# Recognition of a rhodanese-like domain by a minibinder

The target is a rhodanese-like domain-containing protein from Bacteroidales.

Target sequence: MKRLRNYFVMLTVAILALFGTSCSSDDSEELGPFVEYTEAQTFYDTYTSYKGAKALIDTREKSKYDAGHLEGADNMPADIYNTSDDNAQWSKDLLAKYPTNTCLFFYGTTSFQMTKAVAGRASRIGYGKENSRIYSKGYDALKSVWK

Starting binder: LSALEGMKFDVDDDQKRELVFQFGQYLVRLIRRAVEEGKSEEEIKELVREAAREFIETVRRFGINLDEYIKRLKKNQLENEVERLYRKYKKRLQ

Predicted starting complex, target first:
């Protein structure tokens, strides 16, 4: 598991280094804002104890979701093409499913930036930072604490 | 740098999607920097076209097939995004 993740990280760095992106400084705030969790138990406890309107959203590709997902999760695969928050079909679909007072709990694959990107998008299109929560370590770690 | 030459990677669909996403984010940063440097819209379109060719060639050398994701891009979609982002970042300089 660690070795496979390390290879993917190495691949990503290698490809992007050819384009001069390895030296990027503090431009990462473009993905946010959101509330980030790095501990699976904290994410689970927060979700299960949350008393308002809430939704659990799996941002992985449909075949991964069909192969196994967290109980109660909706599948909304991360939008990798659109850079416009309001005009993206993903954003329209989210707003059609959940009122903006819904607290959204996102998960995906460990360390993937595309999951963070859609969490930040949700925050910007009307849900707000406190209603956009992300576990950034991926499904496999959450699976071990979920039911 | 050259330590990765010749390596092949077996990646799944989510990993492919993440690579495409991160390259898209690289292009957004490239466009922003180019606008801040005073490059013209046409110069930026050429930079983006060159970057896209290099990305596709690079992933192919690593044994990664992105054809399904590339064919979902309409021919003029990339240039339309450059035009939109150019206007966005040009306006922010004012």
């Amino acid at each position: 598991m660690k070795r496979l993740r390390n290879y993917f990280v190495m691949l990503t760095v290698a490809i992007l280094a050819l384009f001069g992106t390895s030296c990027s400084s503090d431009d990462s705030e473009e993905l946010g804002p959101f509330v980030e969790y790095t501990e699976a138990q904290t994410f689970y406890d927060t979700y299960t104890s949350y008393k308002g309107a809430k939704a659990l959203i799996d941002t992985r590709e449909k075949s991964k979701y069909d192969a196994g997902h967290l109980e109660g999760a909706d599948n909304m695969p991360a939008d990798i093409y659109n850079t416009s928050d309001d005009n993206a079909q993903w954003s329209k679909d989210l707003l059609a499913k959940y009122p903006t007072n819904t607290c959204l709990f996102f998960y995906g694959t460990t360390s993937f930036q595309m999951t963070k990107a859609v969490a930040g998008r949700a925050s910007r299109i009307g849900y707000g930072k406190e209603n956009s929560r992300i576990y950034s370590k991926g499904y496999d770690a959450l699976k071990s604490v979920w039911k | 740098l050259s330590a990765l030459e010749g390596m092949k990677f077996d990646v799944d669909d989510d990993q492919k999607r993440e690579l495409v996403f991160q390259f898209g984010q690289y292009l957004v940063r490239l466009i922003r920097r180019a606008v801040e440097e005073g490059k013209s819209e046409e110069e930026i379109k050429e930079l983006v076209r060159e970057a896209a060719r290099e990305f596709i060639e690079t992933v192919r050398r690593f044994g990664i097939n992105l054809d399904e994701y590339i064919k979902r891009l309409k021919k003029n979609q990339l240039e339309n995004e450059v035009e939109r982002l150019y206007r966005k970042y040009k306006k922010r300089l004012q």

None of these binders has been made or assayed; their structures and binding effects are computed predictions.

## Helix 1 and the target loop around Tyr81

The first mutant combines G24R in binder helix 1 with I56T in helix 2. Neither original residue keeps a steady contact with the target. Predicted affinity increases, and this becomes the working design. The pose shifts, and Arg24 hydrogen-bonds to the backbone of target Asp79 and Asn82 while resting against Ile80, Tyr81 and Thr83. Reaching this loop plausibly outweighs repulsion from nearby target Arg121. Thr56 makes no lasting contact, but the two replacements are not tested separately.

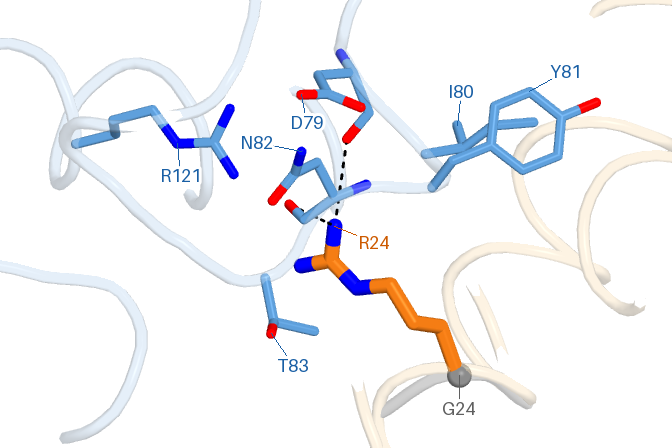
G24R beside target residues Asp79 to Thr83 and Arg121, with the old side chain gray, the new one orange and the target blue. The close-ups each come from a single predicted structure, whose polar contacts are dashed; the description keeps to bonds found in a majority of the models.

E18D is paired with E54Y. Binder Glu18 lies against target Phe8 and Phe112 and hydrogen-bonds to the backbone of Gln113 and Met114, while binder Glu54 touches target Phe19. Predicted affinity decreases sharply. Asp18 touches only target Ser111, and Tyr54 has no steady partner. Aspartate, one methylene shorter, probably cannot reach the backbone groups, though the loss at position 54 may contribute.

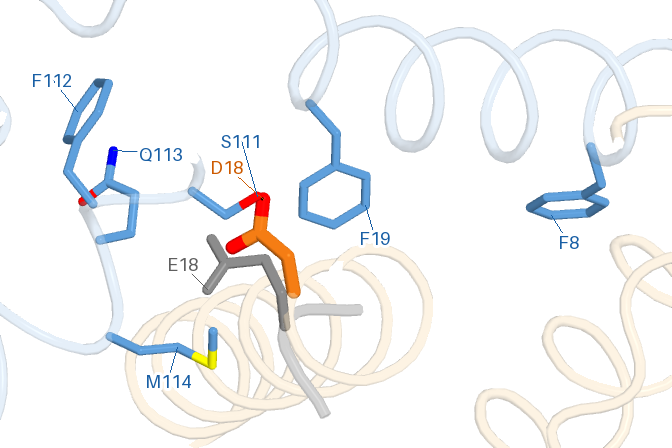
E18D near target Phe8, Ser111, Phe112, Gln113 and Met114.

Q25Y replaces a helix 1 glutamine that only grazes target Glu30 and Leu31. The result is a decrease in predicted affinity. Tyr25 meets target Leu31 and hydrogen-bonds to the backbone of Asp27, but binder Glu81 stops packing against target Thr83. The new contacts may not repay that disturbance.

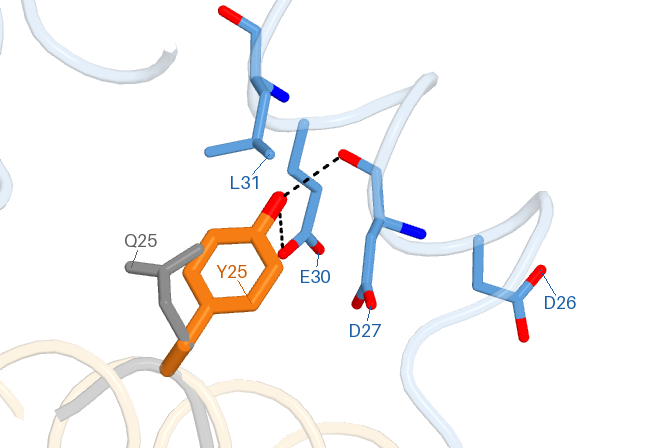
Q25Y near target Asp26, Asp27, Glu30 and Leu31.

In helix 3, Y69E removes a ring that rests on target Ile80. Predicted affinity is essentially unchanged, and the working design keeps tyrosine. Glu69 lies against target Tyr81 instead, while binder Arg24 loses its contacts with target Asp79 and Tyr81. The ring appears dispensable.

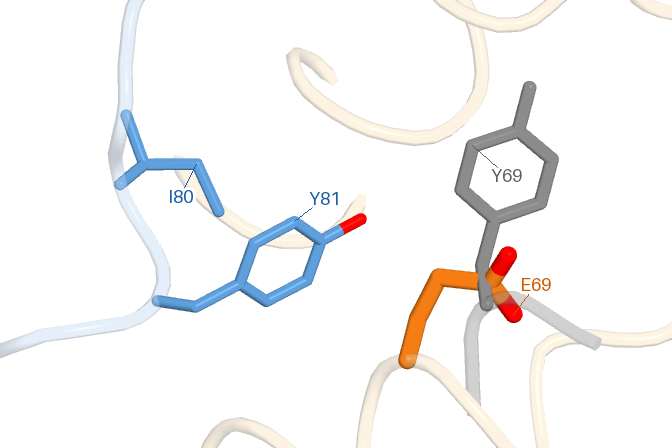
Y69E beside target Ile80 and Tyr81.

## The start of helix 1 and target Glu61

D14Y and V20L enlarge two helix 1 residues. Binder Asp14 sits against target Arg60 and Glu61, hydrogen-bonding to the latter's backbone, and binder Val20 touches target Ile80. A large decrease in predicted affinity follows. The complex cannot be modelled with confidence, so no new contacts can be assigned. Crowding at either position is possible but unproven.

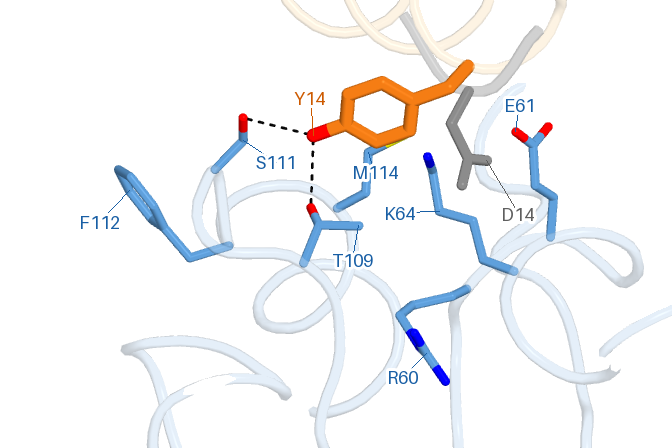
D14Y with target Arg60, Glu61, Lys64, Thr109 and neighbouring residues.

D14N neutralizes the same aspartate, while F55Y adds a hydroxyl to a helix 2 ring lying on target Ile15 and Phe19. Predicted affinity decreases steeply. Tyr55 keeps both partners, but Asn14 only brushes the target, and binder Glu18 loses both backbone hydrogen bonds. The carboxylate at position 14 may help seat this end of the helix, although the pair leaves the cause open.

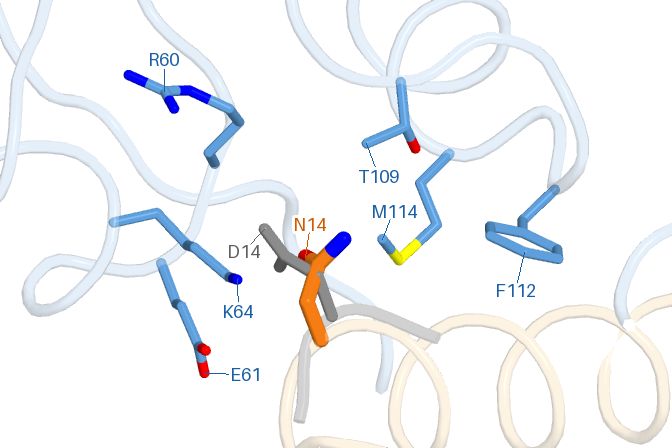
D14N near target Arg60, Glu61, Lys64 and Met114.

## Helix 3 and the flanking contacts of helix 1

R72K changes a helix 3 arginine that leans on target Tyr81. Predicted affinity increases, so Lys72 enters the working design. Lysine preserves the contact, and binder Asn76 gains a hydrogen bond to the backbone of that tyrosine. The slimmer side chain may let the helix settle more closely against the loop.

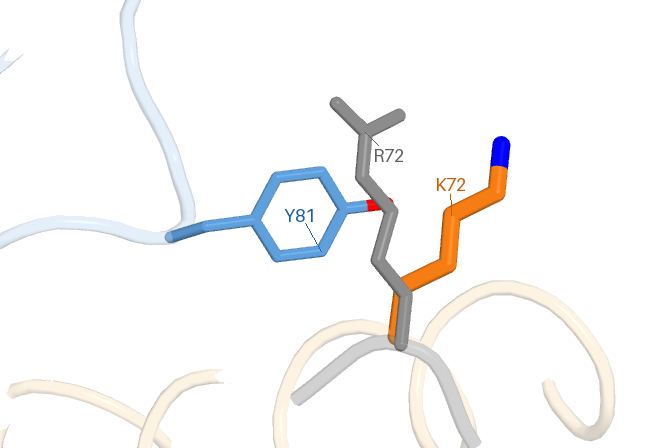
R72K beside target Tyr81.

The next mutant carries Q25E and Y69M. Binder Gln25 now has no steady partner, and Tyr69 rests on target Ile80. Here predicted affinity decreases. Glu25 finds no contact, Met69 only skims target Tyr81, and the hydrogen bond from binder Asn76 disappears. That loss could explain the result, as could added negative charge near the target's acidic stretch around Glu30.

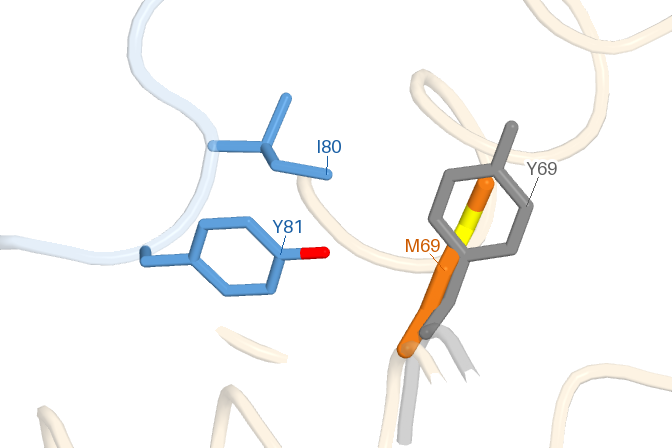
Y69M beside target Ile80 and Tyr81.

E18L and N76D alter two binder residues that hydrogen-bond to the target backbone: Glu18 at Gln113 and Met114, and Asn76 at Tyr81. The decrease in predicted affinity is large. Leu18 touches only target Ser111, and Asp76 loses steady contact. Leucine has no side-chain hydrogen-bond acceptor, and aspartate lacks asparagine's donor, so either replacement could be costly.

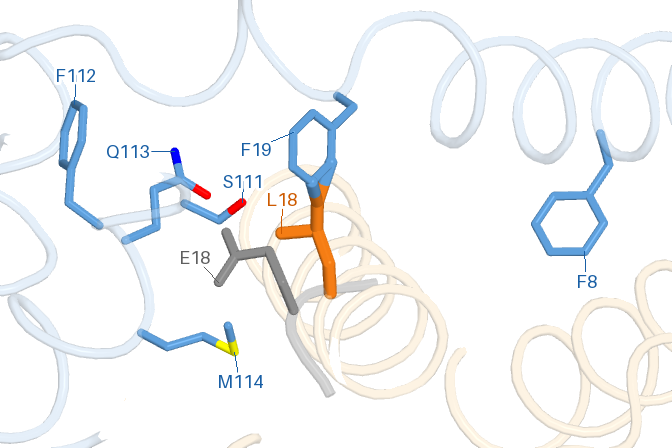
E18L near target Phe8, Ser111, Phe112, Gln113 and Met114.

Q25R puts a positive charge in place of the binder's unengaged Gln25, and Y69M again removes the ring from target Ile80. Predicted affinity decreases. Arg25 forms a salt bridge with target Glu30, touches Leu31 and hydrogen-bonds to Gln113, yet Met69 makes only glancing contact and the binder's Asn76 bond is lost again. Since both charges at position 25 fare poorly alongside Met69, charge repulsion alone seems an insufficient explanation.

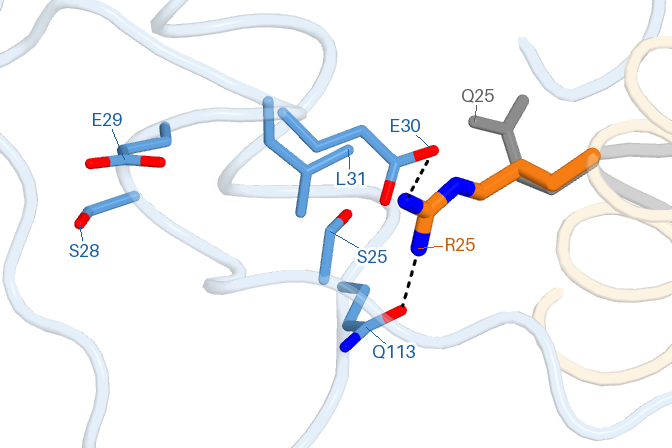
Q25R near target Glu29, Glu30, Leu31 and Gln113.

## Charged residues between target Glu61 and Met114

D14E alone lengthens the binder's acidic side chain at target Arg60 and Glu61. Predicted affinity decreases markedly. Glu14 keeps the backbone hydrogen bond, reaches target Phe112 and Met114, and adds a salt bridge with Lys64 and a hydrogen bond to Thr109. It also brings its charge close to target Glu61. Repulsion may play a part, but the contacts do not explain so large a loss.

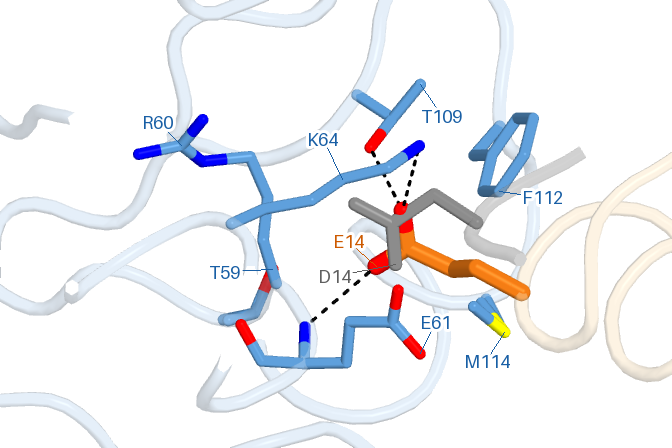
D14E among target Arg60, Glu61, Lys64, Thr109, Phe112 and Met114.

R17E accompanies E81D. Binder Arg17 spans target Glu61, Ile80 and Met114 and hydrogen-bonds to the backbone of Ala78; binder Glu81 hydrogen-bonds to target Thr83. This mutant shows a severe decrease in predicted affinity. Asp81 retains its partner, whereas Glu17 gives up target Glu61 and Ala78 and bonds to Tyr81. Binder Arg24 also loses its bond to target Asp79. Charge reversal near an acidic residue is the likelier cause, though it is not isolated.

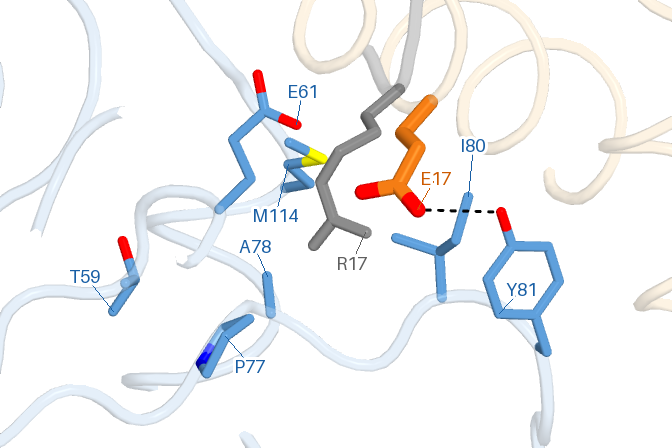
R17E near target Glu61, Ala78, Ile80, Tyr81 and Met114.

D14E returns with Q77F in helix 3. Binder Asp14 still contacts target Arg60 and Glu61, while Gln77 only grazes target Tyr81. Predicted affinity increases, and the working design takes both replacements. Phe77 lies against target Thr83, and binder Glu81 gains a hydrogen bond to that residue's backbone. Glu14 makes much the same contacts as it does alone, without the salt bridge to target Lys64 or the bond to Thr109. Phe77 therefore makes the difference when Glu14 is present, perhaps by steadying helix 3. Its effect with Asp14 is unknown.

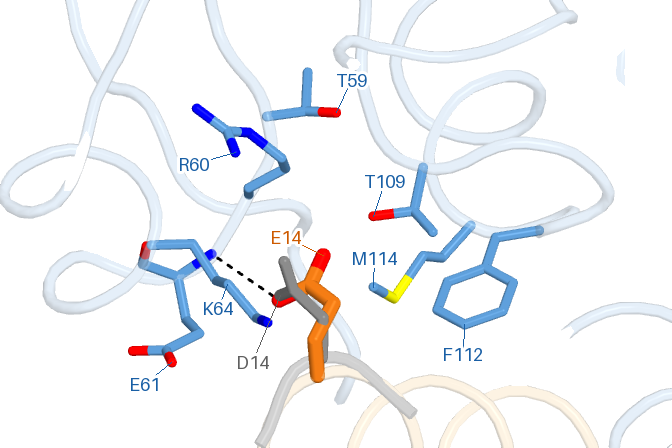
D14E with target Arg60, Glu61, Lys64, Phe112 and Met114.

## Contacts along the target's helices

E54Q removes the charge from a helix 2 residue touching target Phe19. Predicted affinity stays about level, and Glu54 is retained. Glutamine makes the same contact, suggesting that it depends on shape more than charge.

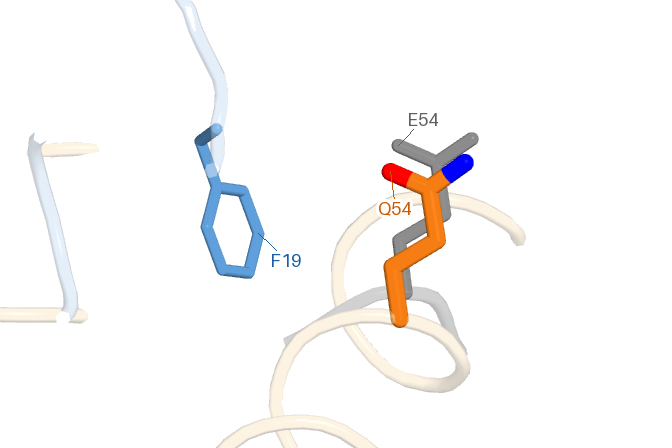
E54Q beside target Phe19.

E14D and R17Y are made together. Binder Glu14 reaches from target Arg60 and Glu61 to Phe112 and Met114, and Arg17 bonds to the backbone of target Ala78. Predicted affinity decreases greatly. Asp14 turns to target Lys64 and Thr109, losing the Glu61 backbone bond. Tyr17 keeps arginine's packing partners and hydrogen-bonds to target Glu61, but loses Ala78. Earlier working designs accommodate Asp14, so suspicion falls on the missing arginine, although the replacements are not separated.

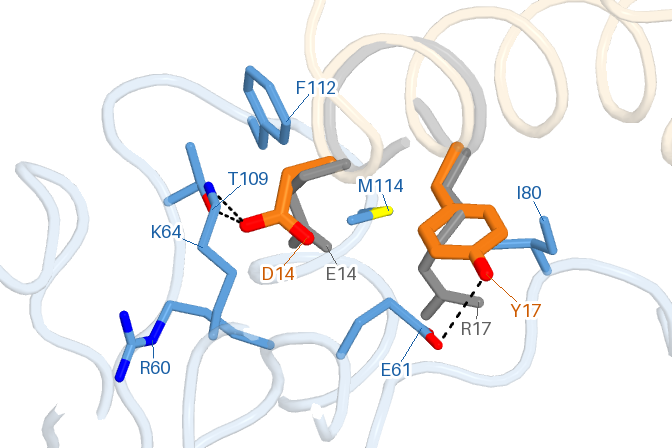
E14D and R17Y near target Glu61, Lys64, Ile80, Thr109 and Met114.

E18M substitutes a nonpolar chain of similar length for the binder glutamate that hydrogen-bonds to target Gln113 and Met114. Predicted affinity decreases. Met18 still touches target Phe8, Phe112 and Met114, but both bonds vanish and binder Glu14 loses some packing. Together with the aspartate and leucine mutants, this suggests that the site needs both reach and a hydrogen-bond acceptor, probably to meet backbone NH groups at the start of a target helix.

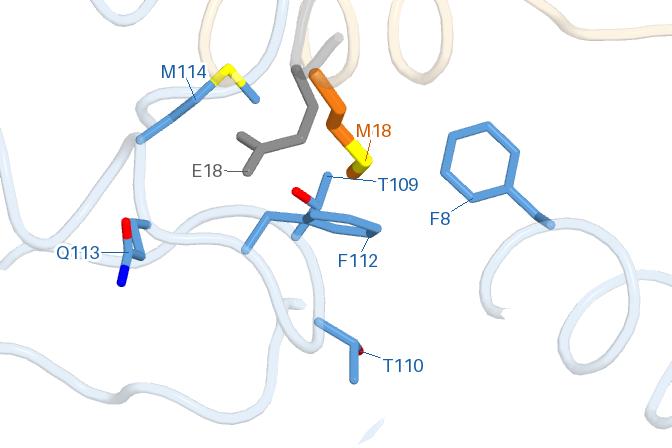
E18M near target Phe8, Phe112, Gln113 and Met114.

## The edges of the interface

Y69M is now made alone, replacing the binder ring on target Ile80. There is no appreciable change in predicted affinity, and Tyr69 stays. Met69 only brushes target Ile80 and Tyr81, so this contact again appears to contribute little. That points toward position 25 in the earlier paired losses, though the working design has since changed.

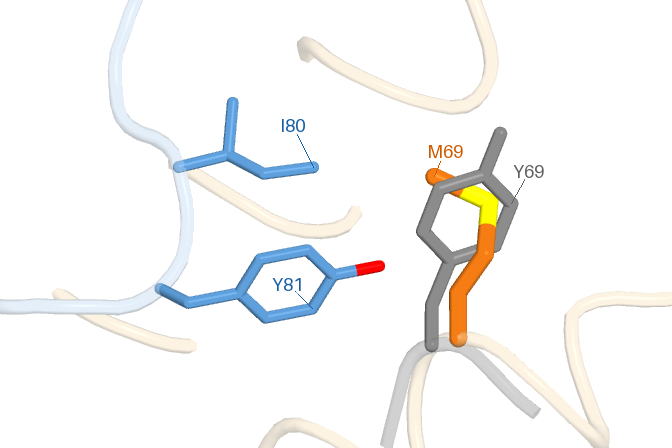
Y69M alongside target Ile80 and Tyr81.

L4Q makes the binder's N-terminal loop more polar where Leu4 touches target Ala14. Predicted affinity holds roughly steady, and the replacement is not kept. Gln4 has no lasting contact, and binder Leu1 lets go of target Leu18. These peripheral contacts seem to matter little.

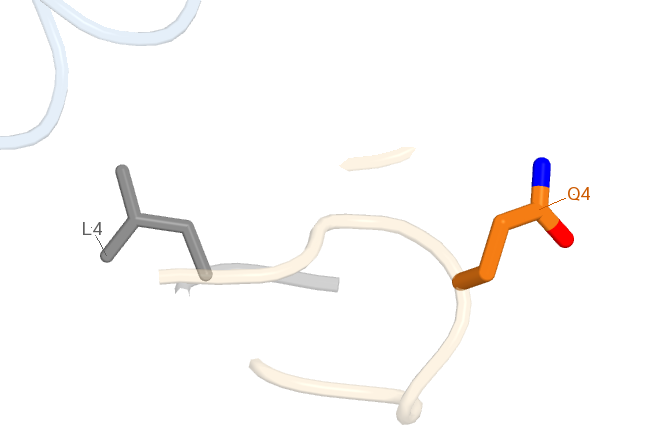
L4Q, with the old binder laid onto the new pose and no target residue near enough to draw.

## The assembled interface

The best design carries D14E, G24R, I56T, R72K and Q77F. Its interface is modelled with confidence, and its predicted affinity is far above that of the starting binder.

Final binder: LSALEGMKFDVDDEQKRELVFQFRQYLVRLIRRAVEEGKSEEEIKELVREAAREFTETVRRFGINLDEYIKKLKKNFLENEVERLYRKYKKRLQ

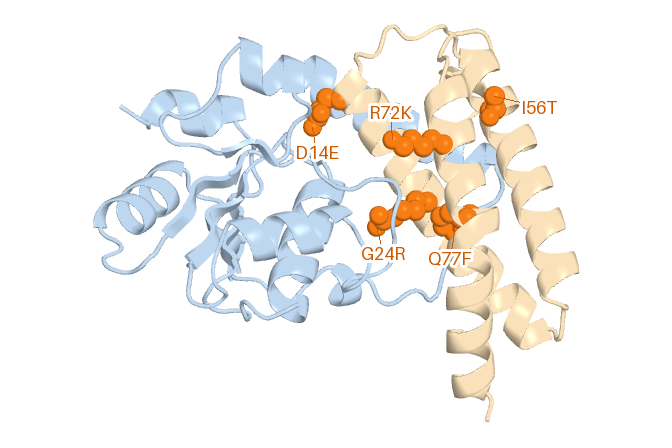
The final complex, with the target pale blue, the binder pale orange and side chains differing from the start as orange spheres.

The predictions favor a binder whose long polar side chains on helix 1 reach the target's backbone: Glu18 at Gln113 and Met114, Arg17 at Ala78, and Arg24 at Asp79 and Asn82. The evidence is most direct for Glu18, since the arginines are changed only in pairs. Position 14 appears to suit an acid, with glutamate favored only alongside Phe77.

On helix 3, the predictions favor Lys72 against target Tyr81, a hydrogen-bond donor such as Asn76 at that tyrosine's backbone, and Phe77 against target Thr83. Binder Phe21 packs between target Ile80 and Met114, while Phe55 and Phe62 cover the target's hydrophobic N-terminal helix, though their individual contributions are untested. Binder positions 4, 54 and 69 tolerate the single replacements tried.

The predictions argue against shortening Glu18 or making it nonpolar, giving up Arg17, or placing an aromatic or charged residue at binder position 25. Extra contacts and salt bridges do not by themselves raise predicted affinity; preserving the hydrogen bonds to the target backbone appears to be the better guide.